Researcher: The target is a peptidyl-prolyl cis-trans isomerase from Cytophagales: MSSTCSPEKDQVVTLTTKFGNMKLILFDDTPLHKENFIKLVENGTYDGTIFHRVIKGFMIQGGDPFTKDPSKDPREYGTGGPGYTIPAEIKDNHPHRKGAVAAARLGDGMNPKRESSGSQFYIVEKDNGANHLDGQYTVFGQIIDGFDVIDSVAAQKTQYPDRPVEKIVVNFKVEQISKEKITEEYGYNYPEVKEEEKK

The starting binder is a nanobody, numbered sequentially along its chain: QVQLQESGGGLVQAGGSLRLSCAASGRIFGYFRLGWFRQAPGTEREFVAAIHDFNDKIYYADSVKGRFTISIDKAKNTVYLQMNSLKPEDTAVYYCAADSRLQGWPPEYYWGQGTQVTVSS

The predicted pose of the binder on its target:
Amino acid sequence: MSSTCSPEKDQVVTLTTKFGNMKLILFDDTPLHKENFIKLVENGTYDGTIFHRVIKGFMIQGGDPFTKDPSKDPREYGTGGPGYTIPAEIKDNHPHRKGAVAAARLGDGMNPKRESSGSQFYIVEKDNGANHLDGQYTVFGQIIDGFDVIDSVAAQKTQYPDRPVEKIVVNFKVEQISKEKITEEYGYNYPEVKEEEKK
Amino acid sequence: QVQLQESGGGLVQAGGSLRLSCAASGRIFGYFRLGWFRQAPGTEREFVAAIHDFNDKIYYADSVKGRFTISIDKAKNTVYLQMNSLKPEDTAVYYCAADSRLQGWPPEYYWGQGTQVTVSS
């Protein structure tokens, strides 16, 4: 009987909303952002947060712990975080395509190193991508399932400043899934895994 | 940096009209939400109207819907607020504001100096 290699595994994060589930992966070449995102999923920081800023034809944004804090006025949504920033991991190979997962940040004037929010992220909804952001924001993940949920969230009725009139609560779960299964079920291609598996 | 300059304020009788202008100096690259806020003495600054310069989204405060119209001239980097059917409670300093659509942590606003609108009965 020939030997078999166990496929390498990756984390798949499921985001659950009242409009359905989204699944995403996080890039190995943005390890600071990947490790931090998984940490905030596992320690409960992200659970119960909302998409507090949604713009049809652009993106949906969440991951602010203030949004689940009953002591915070909704005008404070978008100002919170975990008390730290993450060094930029801006990569040419991670454009803002539809479903790209990227980190929010302060503008260049206050943040010349382009460090990311420790928690706030956005998901690109625009079908042709948000290419005006390429090279300026860290893209650290990709939606691999539930693209219609992105569109449903972005389409909700909003009030100034782009806050959904009805809260869109998000819950998060991480699972370990083989890279081979991720490729088969969702079509995501890992650049090194297929070559090693043939040997 | 973006600098904003309001004009067009003044004294007007109730039921009258004014048109406010806000000229942006510096470069705006189609990434801003532009709008108007107002502040009466002893109150917090309150939202009036906003427009995205990159899509068709426009917002109005309930107190001004049907009376005020926001518009933009992208070639001149200018935002307008047409104020009709003015009431004494519209009396305030009106501020132009700009906000990047990706400055979501924390939000950053660029503010004008303000222009006084006074509506007499």

Modeller: All structures and changes in binding here are computed rather than measured.

Researcher: Is the Y59R, E108F design predicted to bind more strongly than the starting nanobody?

Modeller: No, far more weakly, with no reliable placement on the target. In the parent, Y59 in CDR2 hydrogen-bonds to target T158 and D162 and lies against Q159 and Y160, while E108 in CDR3 only grazes the target. Arginine probably cannot replace that aromatic fit, but either edit could be responsible.

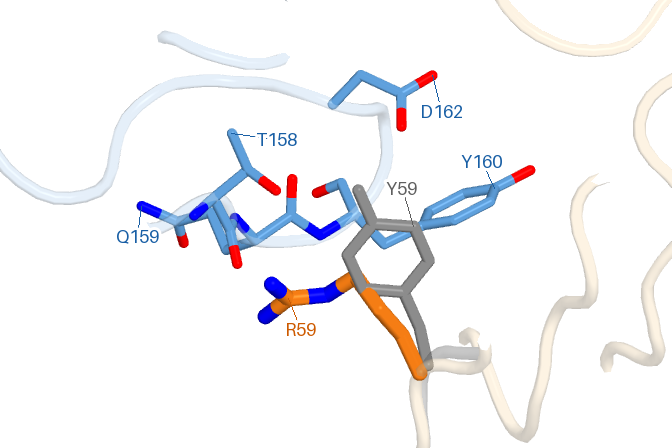
Y59R overlaid on the parent's pose near target T158, Y160 and D162, with the old side chain gray, the new one orange and target residues blue. The close-ups each come from a single predicted structure, whose polar contacts are dashed; the text counts only contacts that most of the models share.

Researcher: Would E108Y alone make it a weaker binder?

Modeller: Yes, it is predicted to be far weaker, again without a dependable pose. Binder E108 merely brushes target G107 and M110, so its contacts don't explain the result. The parent stays.

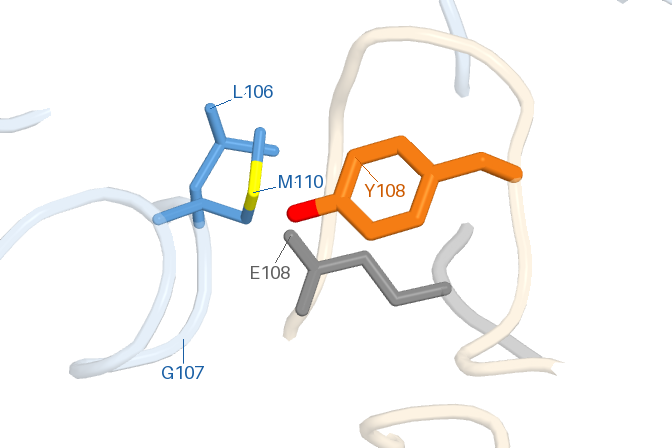
E108Y beside target L106, G107 and M110.

Researcher: What would you anticipate from Y59A?

Modeller: A steep decline in predicted binding, with the docking left uncertain. Alanine removes both the ring and the hydroxyl that engage the target's T158–D162 loop. This edit comes alone, so it suggests that the tyrosine is an anchor.

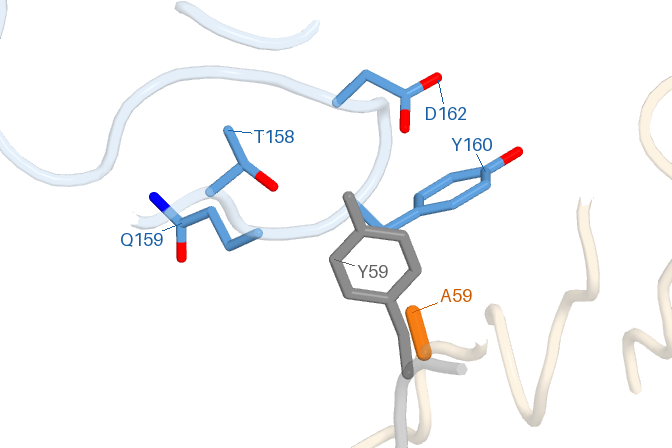
Y59A beside target T158, Q159, Y160 and D162.

Researcher: Does N55L improve recognition of the target?

Modeller: No, modelled recognition worsens greatly, and no convincing complex emerges. Binder N55 in CDR2 sits at the fringe of target I55 and K56. Leucine gives up a polar amide, but such faint contacts leave the cause unclear.

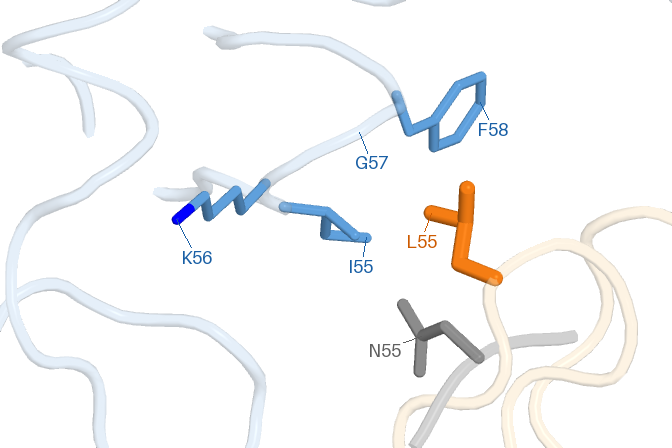
N55L near target I55, K56 and F58.

Researcher: Do R33K and E108F together disrupt association?

Modeller: Yes, the prediction is severe disruption and an unresolved pose. Binder R33 in CDR1 rests against target Y160 and forms a salt bridge with D162, despite the like-charged R53 nearby. Lysine keeps the charge but lacks arginine's flat, hydrogen-bonding head. That may matter, though an aromatic at binder position 108 has already fared badly alone.

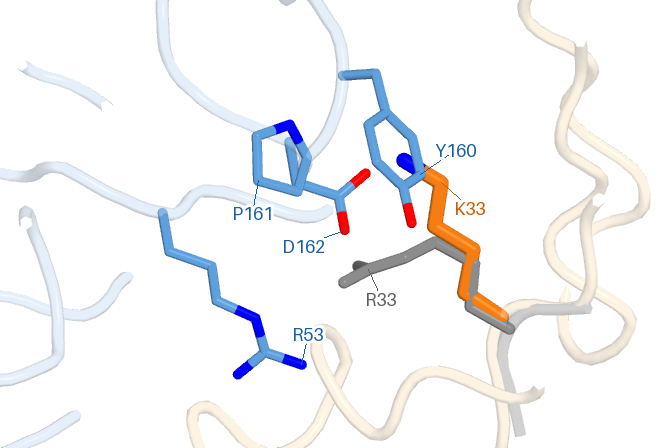
R33K overlaid on the parent's pose near target R53, Y160 and D162.

Researcher: Is A50K with L102M a gain, a loss or neutral?

Modeller: A large predicted loss, with no trustworthy binding mode. Binder A50 in CDR2 touches target Y160, and L102 in CDR3 meets F58, L133 and Y137. A long, charged lysine might crowd Y160, but its effect cannot be separated from the methionine's. The starting nanobody remains the parent.

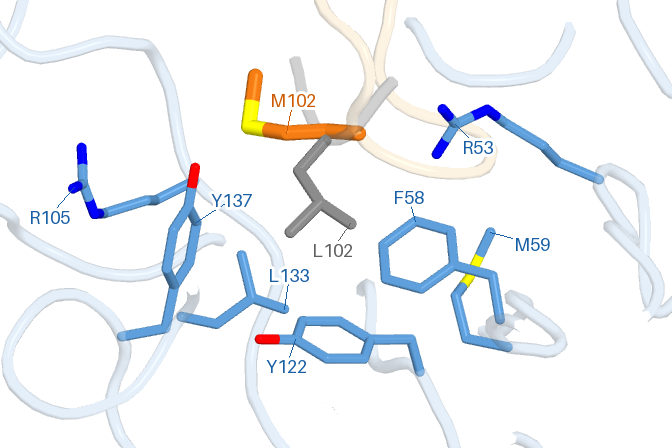
L102M overlaid on the parent's pose near target F58, L133 and Y137.

Researcher: Is the R101L design a stronger binder than the parent?

Modeller: Yes, far stronger in the prediction. Binder R101 in CDR3 lies against target F58 and H132 and hydrogen-bonds to the latter. Leucine trades these for target I55, which binder H52 stops touching, and keeps the backbone hydrogen bond to target R53. Binder W105 also reaches target A104. A neutral, hydrophobic side chain plausibly suits a spot between I55 and the positive R53. This design becomes the parent.

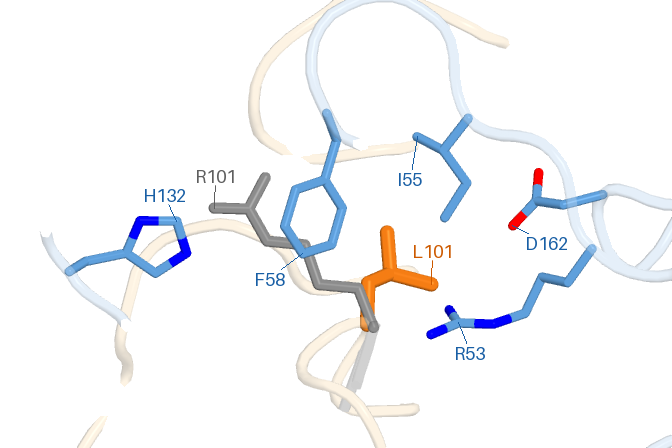
R101L among target R53, I55, F58 and H132.

Researcher: Would L101F with Y109F weaken binding?

Modeller: Yes, the computed binding is weaker, so the parent stays. Phenylalanine at 101 contacts target I55 and F58 but loses the backbone bond to R53. Binder Q103 picks up target F58 while L102 leaves L133, suggesting that the larger ring shifts the loop. Position 109 in CDR3 only skims target Y160 either way, although that edit may still contribute.

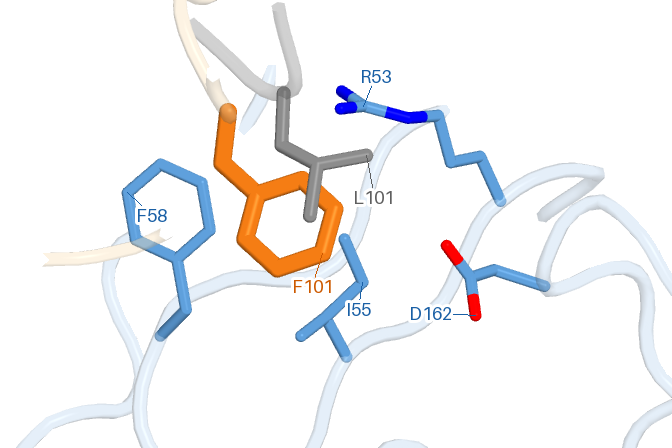
L101F near target R53, I55 and F58.

Researcher: What do you expect from Q103Y?

Modeller: Essentially no change in predicted binding. Binder Q103 in CDR3 makes a backbone hydrogen bond to target Y137, whereas tyrosine rests against G107 and Y137. The new packing may simply offset the lost bond. The edit is not kept.

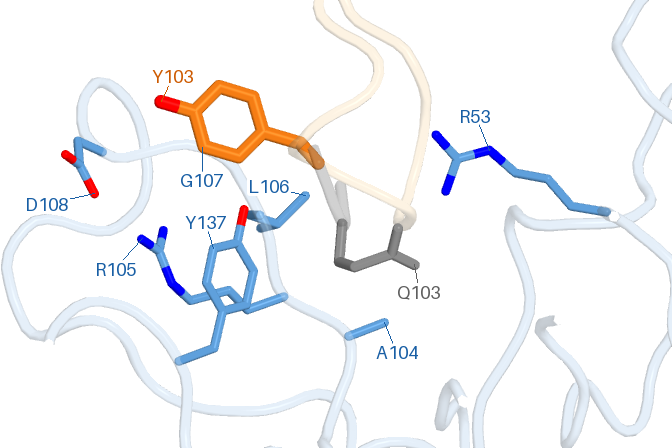
Q103Y near target G107 and Y137.

Researcher: Do Y31F and R33Y improve recognition?

Modeller: No, predicted recognition is much worse. Binder Y31 in CDR1 lies against target F58 and H132 and hydrogen-bonds to K126; phenylalanine, lacking the hydroxyl, holds no lasting contact. Tyrosine at 33 still meets target Y160 and P161 and hydrogen-bonds to D162, but the salt bridge is gone. Binder W105 also loses target A104. Either the missing hydroxyl or the missing charge could be costly.

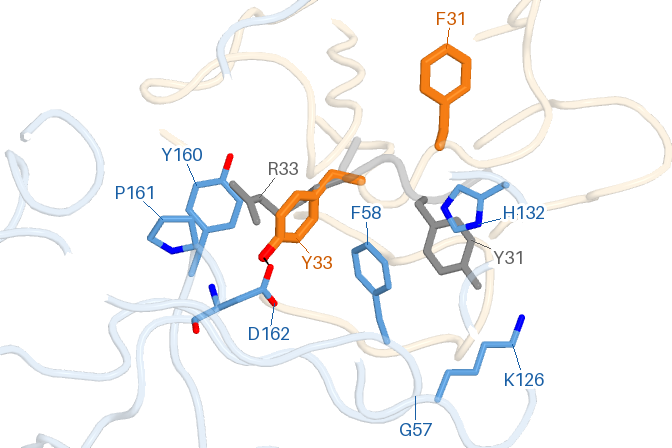
R33Y and Y31F with target F58, K126, H132, Y160 and D162.

Researcher: Does W105I disrupt association?

Modeller: Yes, modelled association suffers badly. Binder W105 in CDR3 spans target T79, T85, A104, R105, L106, S117 and Q120, with hydrogen bonds to the backbones of G80 and L106. Isoleucine loses these bonds and no longer reaches T79, T85 or S117. Binder R33, Y59 and P106 shed contacts too. The broad indole, with its donor nitrogen, seems to steady the whole interface.

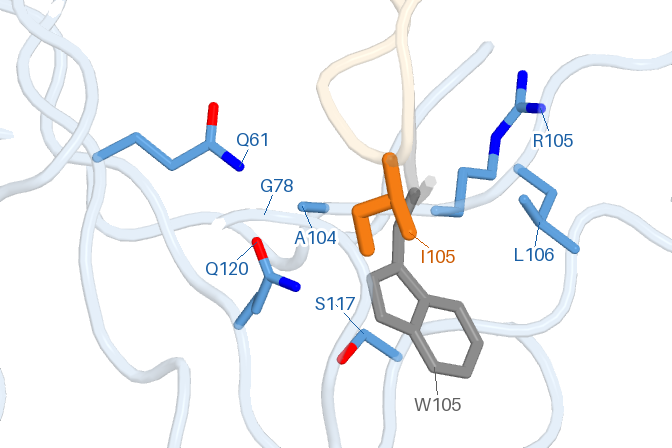
W105I among target A104, R105, L106, S117 and Q120.

Researcher: Is L101K a gain, a loss or neutral?

Modeller: A large predicted loss. Lysine touches target F58, giving up leucine's contact with I55 and its backbone bond to R53, and binder W105 slips off target A104 and R105. Both lysine and arginine trail leucine here, which suggests that positive charge is unwelcome near R53. The R101L design remains the parent.

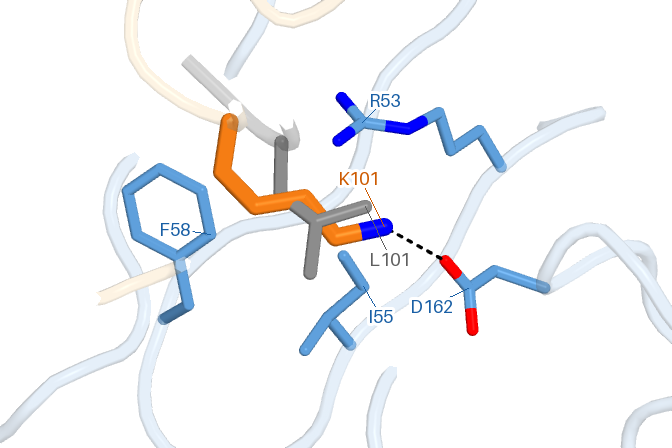
L101K near target R53, I55 and F58.

Researcher: Is the design with L102S and G104M a stronger binder?

Modeller: Yes, it is predicted to be stronger. Binder G104 in CDR3 hardly meets the target, whereas methionine nestles among F58, M59, A104, Y122 and Y137 and makes a backbone hydrogen bond to Q61. Serine at 102 exchanges leucine's packing against target H132 and L133 for a hydrogen bond to H132 and a backbone bond to Y137. Binder H52 regains target I55, while W105 loses A104. Filling a hydrophobic pocket probably helps, but neither edit is isolated. Both carry forward into the new parent.

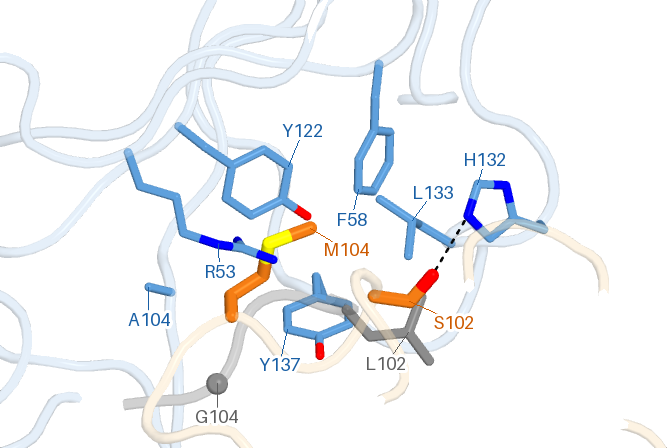
G104M and L102S among target F58, A104, Y122, H132 and Y137.

Researcher: Would L101I with M104L make it a weaker binder?

Modeller: Yes, far weaker by prediction. Isoleucine at 101 contacts target F58 instead of I55 and loses the bond to R53. Leucine at 104 leaves the pocket for target R105, L106 and G107. Binder S102 loses its hydrogen bonds, although W105 gains target G78. Both edits preserve hydrophobicity, so shape probably matters, whether through isoleucine's branch near the backbone or leucine's shorter reach.

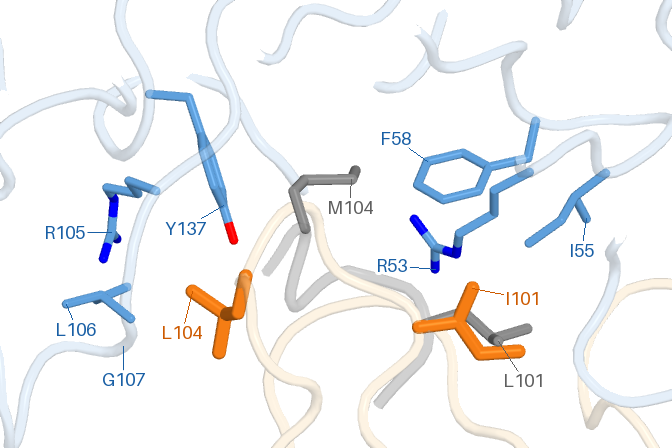
M104L and L101I near target R53, I55, F58, R105 and L106.

Researcher: What would you anticipate from Y31H with Y109N?

Modeller: A sharp decline in computed binding. Histidine at 31 keeps target F58 and H132 but misses K126. Binder Y109 hydrogen-bonds to target Y160 in this parent, and asparagine makes no persistent contact. Binder S102 also loses its bond to target H132, and M104 loses Y137. The shorter side chains may fall short of their partners, though their shares are unknown. The parent stays.

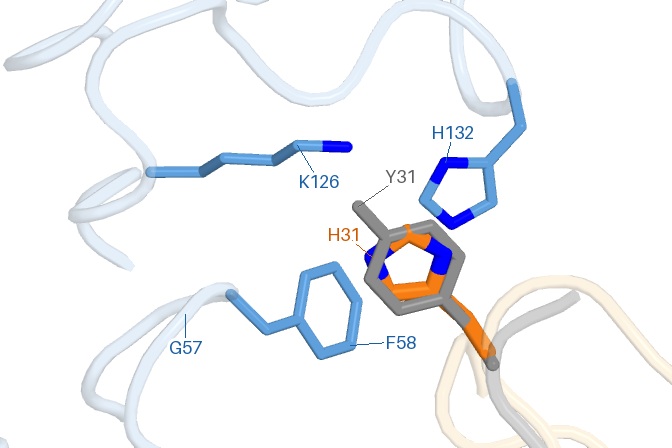
Y31H near target F58, K126 and H132.

Researcher: Does S102D improve recognition?

Modeller: No, predicted recognition is about the same. Aspartate keeps serine's bonds to target H132 and Y137 and adds contact with L133, while binder M104 adds packing against target Q61. The position seems to accept either small polar residue, and serine stays.

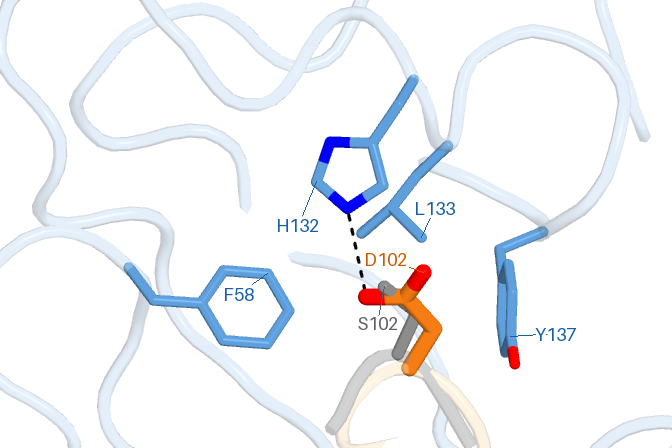
S102D near target H132, L133 and Y137.

Researcher: Which design is best overall?

Modeller: The one carrying R101L, L102S and G104M, which has a confidently modelled interface and is predicted to bind far better than the start: QVQLQESGGGLVQAGGSLRLSCAASGRIFGYFRLGWFRQAPGTEREFVAAIHDFNDKIYYADSVKGRFTISIDKAKNTVYLQMNSLKPEDTAVYYCAADSLSQMWPPEYYWGQGTQVTVSS

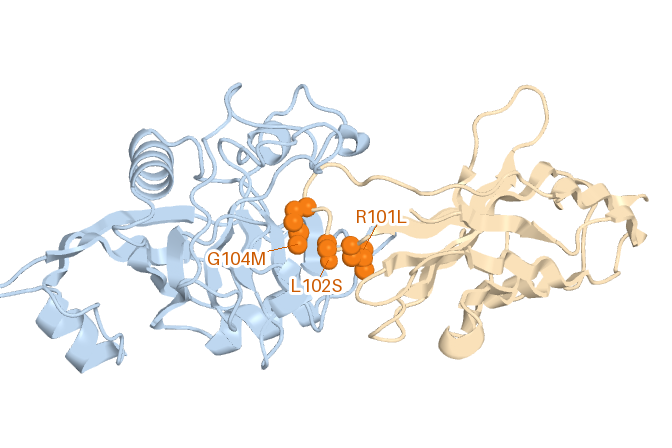
The whole final complex, with the target pale blue, the binder pale orange and the side chains that differ from the start as orange spheres.

Researcher: What does this target want from a binder?

Modeller: In CDR3, the predictions favor leucine at 101 against target I55, with its backbone bonded to R53. They favor serine or aspartate at 102 by target H132, paired with methionine at 104 in the pocket of F58, M59 and Y122, and tryptophan at 105 reaching target T79 and S117.

At the target's T158–D162 loop, they favor tyrosine at binder position 59. The best design also keeps R33 for the salt bridge, small A50 and hydrogen-bonding Y109 there, plus Y31 by target K126, though these were changed only in pairs.

The predictions argue against positive charge at binder position 101, shrinking 59 or 105, leucine at 55 and aromatics at 108. Even swaps between similar hydrophobic residues at 101 and 104 deserve caution, since the modelled fit appears to depend on shape.